# A nanobody interface on a Vibrio ChrR cupin-like domain

## The starting interface

The starting design is a 123-residue nanobody that sits across strands and loops of a ChrR cupin-like domain protein from Vibrio. Binding has not been measured, and every structure and effect described here is a computational prediction.

Target sequence: MRDVIFKQNLLNDVNQISWSPMNTDGRLGVNICEIFNDISFGEHGSRLAILNYEPGALVPKHLHTGYEMIFMLDGELFDDYGTYSKGDLVAYQPNSEHSLSTRSGCTFLVLWEKPAISIQGDA

Starting design: QVQLVESGGGLVQPGGSLRLSCAASGFTFDYYTDTWVRQAPGKGPEWIATILVGGSIHYDDSTKGRFTISRDNAKNTLYLQMTSLKPEDTALYYCAKIVIEEVNGRLRITEYRGPGTQVTVSS

Computed backbone of the complex, before any changes:
Amino acid sequence: MRDVIFKQNLLNDVNQISWSPMNTDGRLGVNICEIFNDISFGEHGSRLAILNYEPGALVPKHLHTGYEMIFMLDGELFDDYGTYSKGDLVAYQPNSEHSLSTRSGCTFLVLWEKPAISIQGDA
Amino acid sequence: QVQLVESGGGLVQPGGSLRLSCAASGFTFDYYTDTWVRQAPGKGPEWIATILVGGSIHYDDSTKGRFTISRDNAKNTLYLQMTSLKPEDTALYYCAKIVIEEVNGRLRITEYRGPGTQVTVSS
């Protein structure tokens, strides 16, 4: 039985991460390295991952059903509330919404307390 | 004044090919994506393919392998090469450019779209 499920130095060697596409729910240019996705309580479990956004990646508006935390590892990310860069820690309230993009690309650690729900975008 | 104008649609038999073009004028933004979308009568819009800011290309699974997106930046023209066409490909095809801006530190996304060109696949 293994108690440590992930160990990497994310400050010095982010380029060693193995990525999988995460272009679901209208996402484009999003790649994921999943650390855990706890579905033991159905579809409401928490998830920890590292995300990479390609230059110009688009993430449509979505609803946070729990808290979300982002810690920026590289590049620049912006959403409806602000712009975030390396070293920034950002936390979002439950029931908050945002869309996200990047111009030059970025990489960040993300924790979802509960899943995000896609929202049909405004026209 | 931004204008996007599609051309190259028409009537084609099943198994046939078409090349759609989208010519842009008055478009002066630095950070944007190029996208093809289609819409059949009585259905919602269906995303086909996007070229992201950095040049990476993403396709919807339903047309992957049959449709190819490309662009010629010198001519300011976006293309969709369609092959092995099927009756279910019958739709209005339009291009869109999704502009990514930072306004007062916040994300703003603006969509410019053309009027579309009709593709009809029928015997």

Numbering is sequential along each chain, not by an antibody scheme, and residues belong to the binder unless marked as the target's. In CDR1, Y31 rests against target R103. Framework W47 joins T50 and L52 of CDR2 around target L28, while S56 and H58 hydrogen-bond to target E54. CDR3 places I98 and I100 against target L58, and L107 against target F78. Each variant derives from the parent sequence, the best design at that point.

## The CDR loops against the target's loops and strands

Variant 1 swaps Y to V at position 31, L to S at 52 and V to I at 53, and is predicted to be a far poorer binder. The original residues meet target R103, L28 and G56, respectively. No reliable pose emerges, so the loss cannot be traced to one contact.

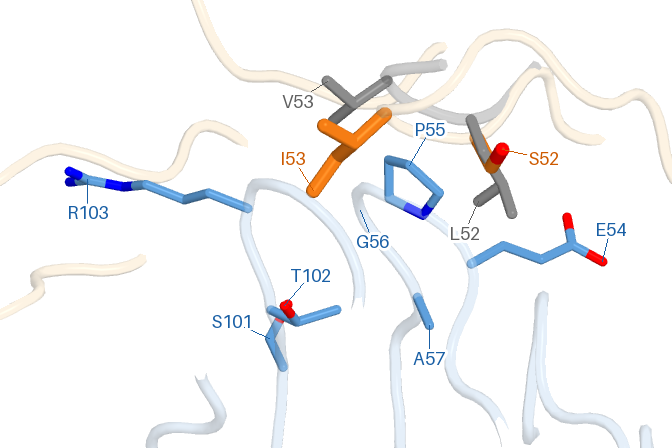
L to S at 52 and V to I at 53, overlaid on the parent pose near target E54, P55 and G56, with old side chains gray, new ones orange and target residues blue. Each close-up shows one of several predicted models, with close polar atoms joined by dashes; a bond that most other predictions lack is treated as absent in the text.

Variant 2, with I to Y at position 98, I to L at 100 and I to Y at 109, is computed to be strongly affinity-reducing. All three isoleucines lie by target L58, although I109 only grazes it. Two tyrosines may crowd this patch, but the variant's placement is too uncertain to tell.

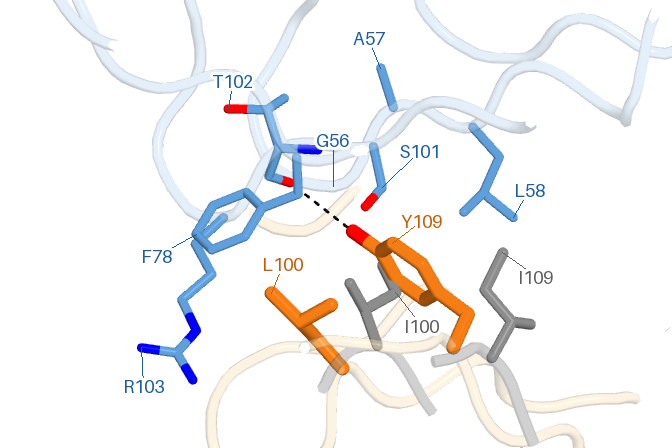
I to Y at 109 and I to L at 100, near target G56, L58 and F78.

If the binder takes on F to D at position 29, V to P at 53 and L to P at 107 (variant 3), its engagement will likely be greatly enhanced. Where F29 had no lasting contact, D29 forms a salt bridge with target R103. P53 adds target P55 to the existing contact with target G56. P107 keeps target F78 but gives up leucine's wider packing and backbone hydrogen bond to target D79. Elsewhere, Y31 gains target P55 and S104, and E102 no longer sits near the like-charged target E76. The prolines may steady their loops, though no swap is isolated. This variant becomes the parent sequence.

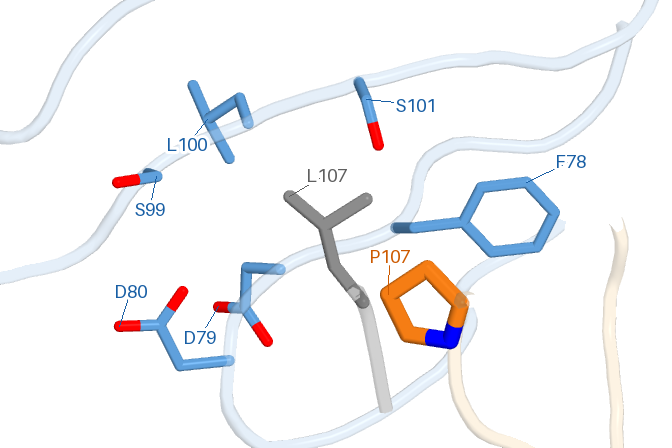
L to P at 107, near target F78, D79 and S101.

## Around target R103, E54 and L28

Against this parent, D to F at position 29, Y to D at 31 and H to Y at 58 (variant 4) are predicted to leave binding about unchanged. The salt bridge and Y31's packing disappear, while Y58 keeps target L28 and hydrogen-bonds to target E54. Gains may offset losses, and the parent is retained.

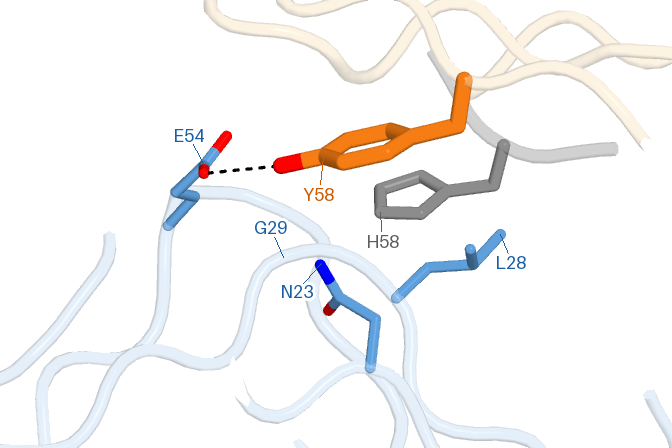
H to Y at 58, near target N23, L28, G29 and E54.

Variant 5, with L to I at position 52, I to L at 100 and E to L at 102, is modelled as affinity-reducing. I52 packs more fully than L52, but L100 loses isoleucine's contacts with target G56, L58 and T102. Leucine at 102 also lacks a polar side chain to hydrogen-bond with target T83.

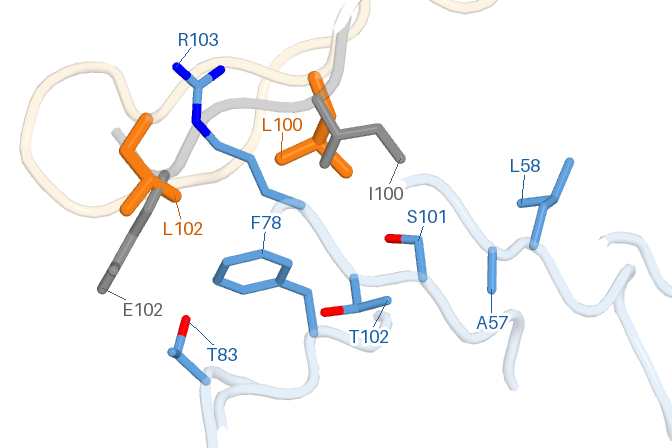
I to L at 100 and E to L at 102, near target L58, F78 and T83.

With Y to W at position 31, P to R at 53 and S to H at 56 (variant 6), engagement will likely be severely impaired. In the parent, Y31 and P53 share target P55, and S56 bonds to target E54. The larger replacements may not fit this loop, but there is no dependable pose to check.

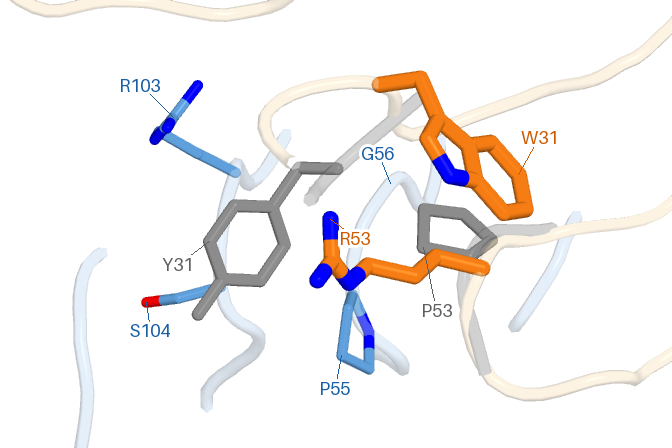
Y to W at 31 and P to R at 53, overlaid on the parent pose near target P55 and R103.

Variant 7 swaps S to N at position 56, E to D at 101 and I to N at 109, and is predicted to bind far more poorly. N56 preserves the hydrogen bond to target E54, and the other two positions had little contact to lose. The damage may be indirect, since D29 loses its salt bridge and I100 leaves target G56.

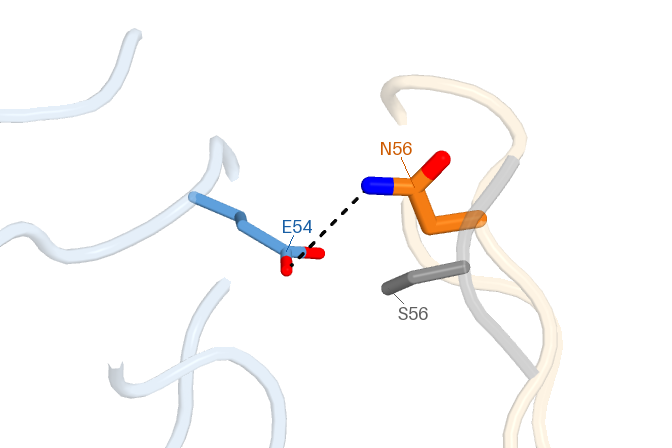
S to N at 56, beside target E54.

For D to F at position 29, T to N at 33 and I to S at 109 (variant 8), the computed effect is reduced affinity. N33 hydrogen-bonds to the backbone of target G56, which threonine only brushed. However, target R103 loses both its salt bridge and its hydrogen bond with the I100 backbone, and S109 makes no lasting contact.

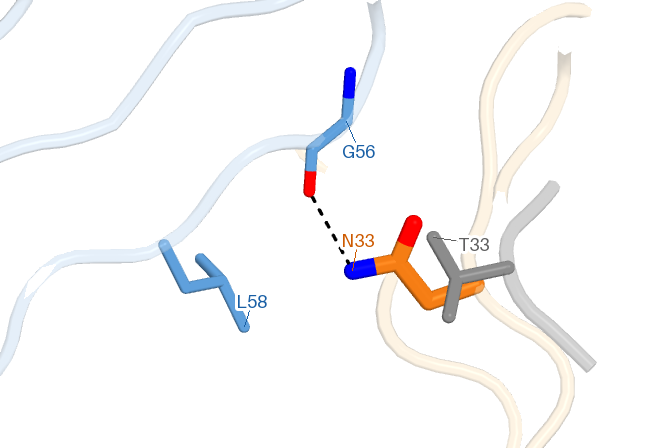
T to N at 33, near target G56 and L58.

If the binder adopts H to L at position 58, E to T at 101 and R to G at 106 (variant 9), engagement will likely be preserved. Leucine covers target N23 and L28 as histidine did, suggesting that this packing needs no ring. The other two positions remain peripheral, and the parent stands.

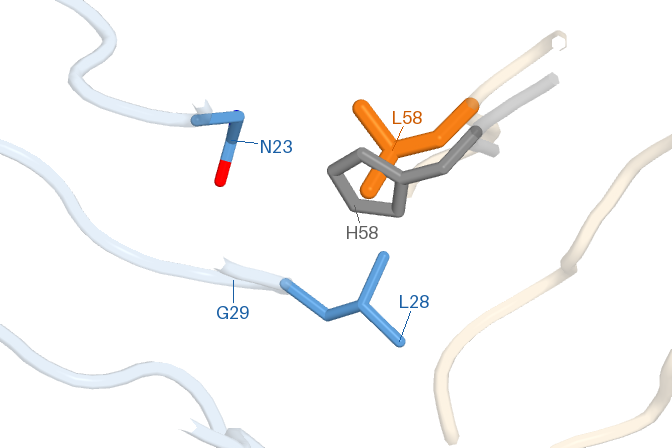
H to L at 58, near target N23, L28 and G29.

## The target's P55–G56 loop and T83 strand

Variant 10 swaps L to T at position 52, P to V at 53 and G to N at 105, giving a much poorer predicted binder. The parent's P53 lies against target P55 and G56, and its G105 backbone bonds to target T83. Without a trustworthy pose, the cause stays unresolved.

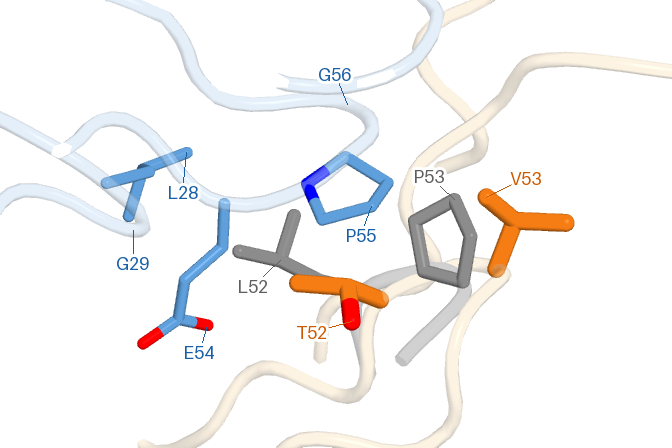
L to T at 52 and P to V at 53, near target E54, P55 and G56.

Variant 11, with T to Q at position 33, L to I at 52 and P to V at 53, is computed to be strongly affinity-reducing. Q33 bonds to the backbone of target G56, but V53 keeps only target P55. The nanobody shifts, losing the D29 salt bridge and part of Y31's packing. Valine may hold the loop less well than proline's ring does.

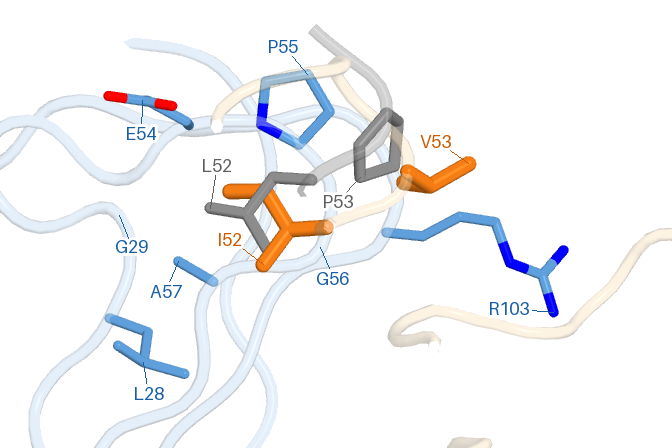
L to I at 52 and P to V at 53, near target E54, P55 and G56.

With D to E at position 29, H to F at 58 and G to D at 105 (variant 12), engagement will likely be impaired. F58 retains histidine's packing, and D105 bonds to target T83. The longer E29 forms no salt bridge despite keeping its charge, and E102 approaches target E76, where the two acids may repel.

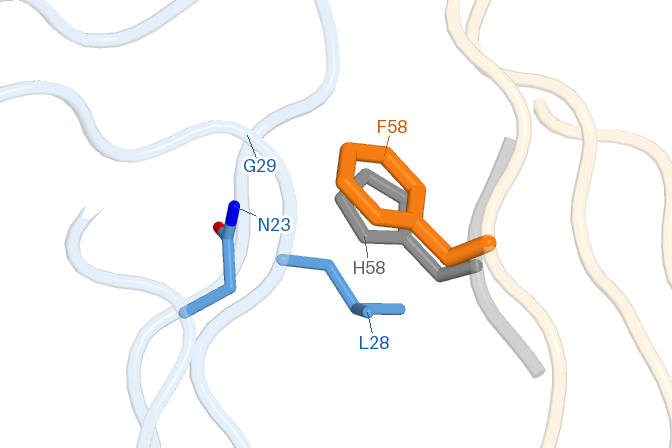
H to F at 58, near target N23, L28 and G29.

Against the parent, Y to F at position 31, L to D at 52 and R to E at 106 (variant 13) are predicted to leave a far poorer binder. The swaps remove Y31's hydroxyl and put acids at positions bordering target E54 and D80. Repulsion is plausible, although the complex cannot be placed with confidence.

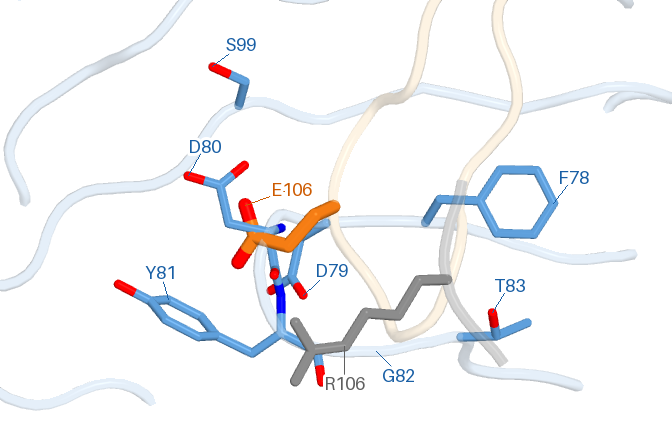
R to E at 106, overlaid on the parent pose near target D80, Y81 and T83.

Variant 14, with D to Y at position 29, T to N at 33 and G to N at 105, is modelled as roughly affinity-neutral and is not kept. The salt bridge goes, while N105 maintains the backbone bond to target T83. N33's new bond to target G56 and fuller packing by L52 may compensate.

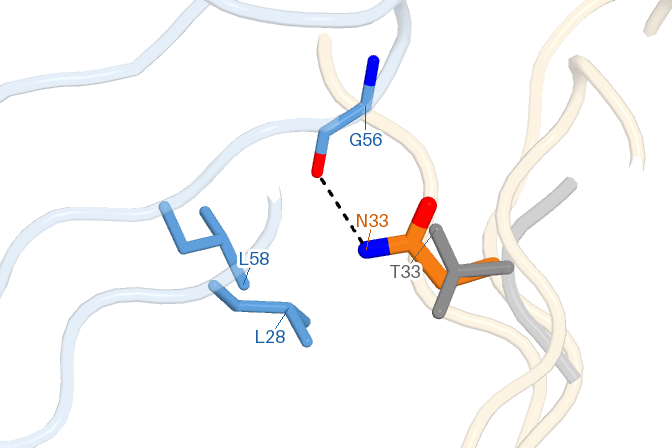
T to N at 33, near target L28, G56 and L58.

Given D to F at position 29, T to N at 33 and P to I at 53 (variant 15), engagement will likely be preserved, and the parent stays. I53 keeps proline's contacts, reaches target R103 and adds a backbone hydrogen bond with target P55. Together with N33's bond to target G56, this may balance the missing salt bridge.

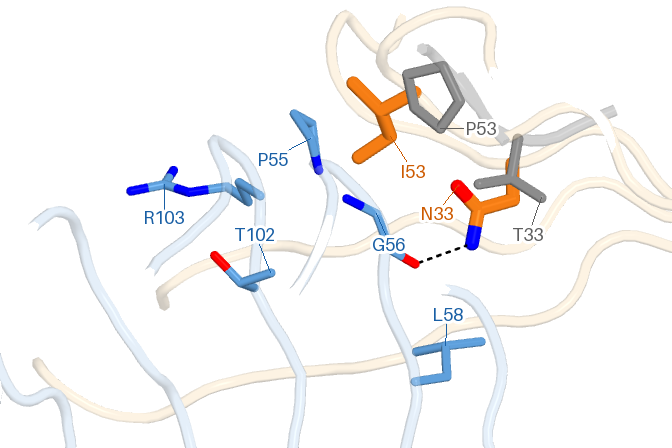
P to I at 53 and T to N at 33, near target P55, G56 and R103.

## Target F78 and the interface rim

Variant 16 swaps P to N at position 53, E to L at 102 and R to N at 106, and is predicted to bind far more poorly. N53 merely skims the loop that proline rested on, and L102 keeps target F78 but loses the hydrogen bond to target T83. The D29 salt bridge also breaks.

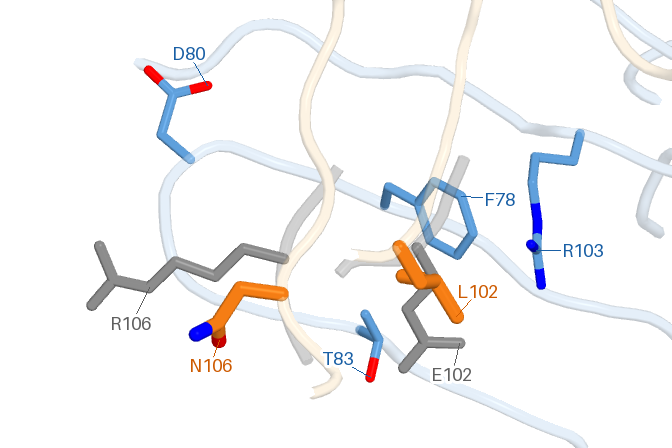
E to L at 102 and R to N at 106, near target F78, D80 and T83.

Variant 17, with T to S at position 33, I to L at 57 and E to I at 101, is computed to be affinity-enhancing and becomes the parent sequence. None of these positions makes substantial contact before or after. L52 gains target E54, while H58 leaves target N23 and I100 leaves target G56 and L58. The contacts do not explain the improvement.

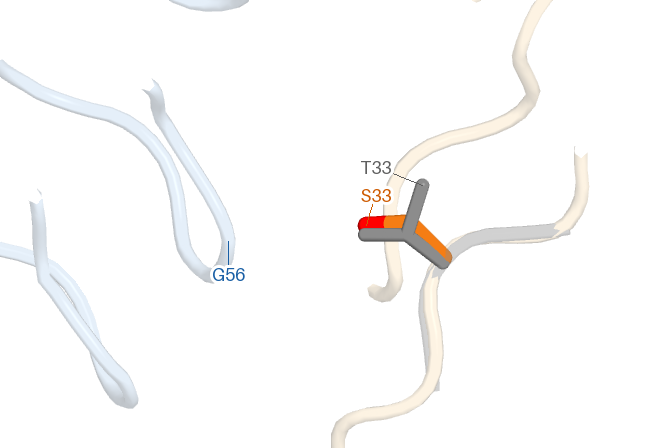
T to S at 33, beside target G56.

If this parent takes on D to F at position 29, P to V at 53 and P to M at 107 (variant 18), engagement will likely be severely impaired. M107 reaches target R103 as well as target F78, but the salt bridge is gone and V53 loses target G56. The nanobody moves, and Y31's packing is lost.

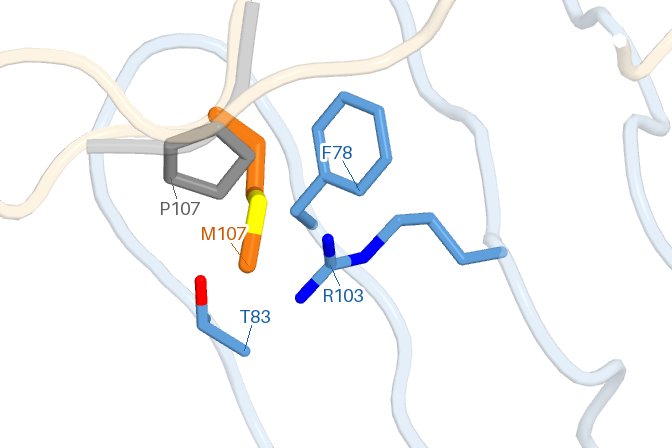
P to M at 107, near target F78, T83 and R103.

## The interface as a whole

Variant 17 is the best design overall, with a confidently modelled interface and far better predicted binding than the start. It carries D29, S33, P53, L57, I101 and P107.

Final design: QVQLVESGGGLVQPGGSLRLSCAASGFTDDYYSDTWVRQAPGKGPEWIATILPGGSLHYDDSTKGRFTISRDNAKNTLYLQMTSLKPEDTALYYCAKIVIIEVNGRPRITEYRGPGTQVTVSS

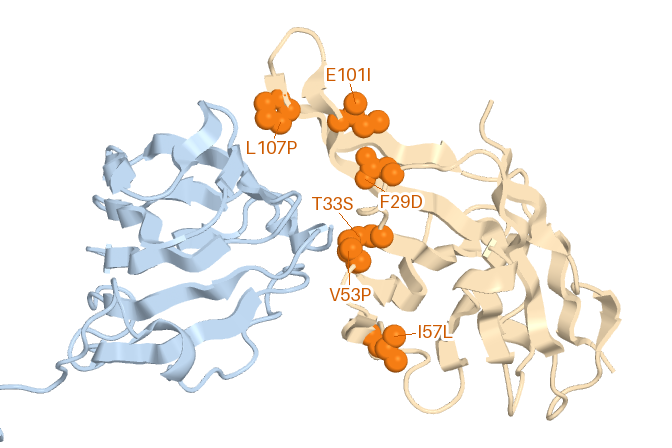
The final complex, with the target pale blue, the binder pale orange and side chains that differ from the start as orange spheres.

Because the swaps come in threes, preferences at single positions remain inferences. The predictions favor proline at 53 and tyrosine at 31 against target P55, with aspartate at 29 pairing with target R103. That salt bridge appears dispensable when other contacts compensate. They also favor serine at 56 for bonding to target E54, and W47, T50 and H58 around target L28, with tyrosine or leucine tolerated at 58. In CDR3, they favor nonpolar isoleucine at 100 and proline at 107 against target F78.

The predictions disfavor variants with valine, arginine or asparagine at 53, leucine at 100 or 102, or any tested replacement of L52, S56 or I109. They also suggest caution about placing acids near the target's own E54 and D80.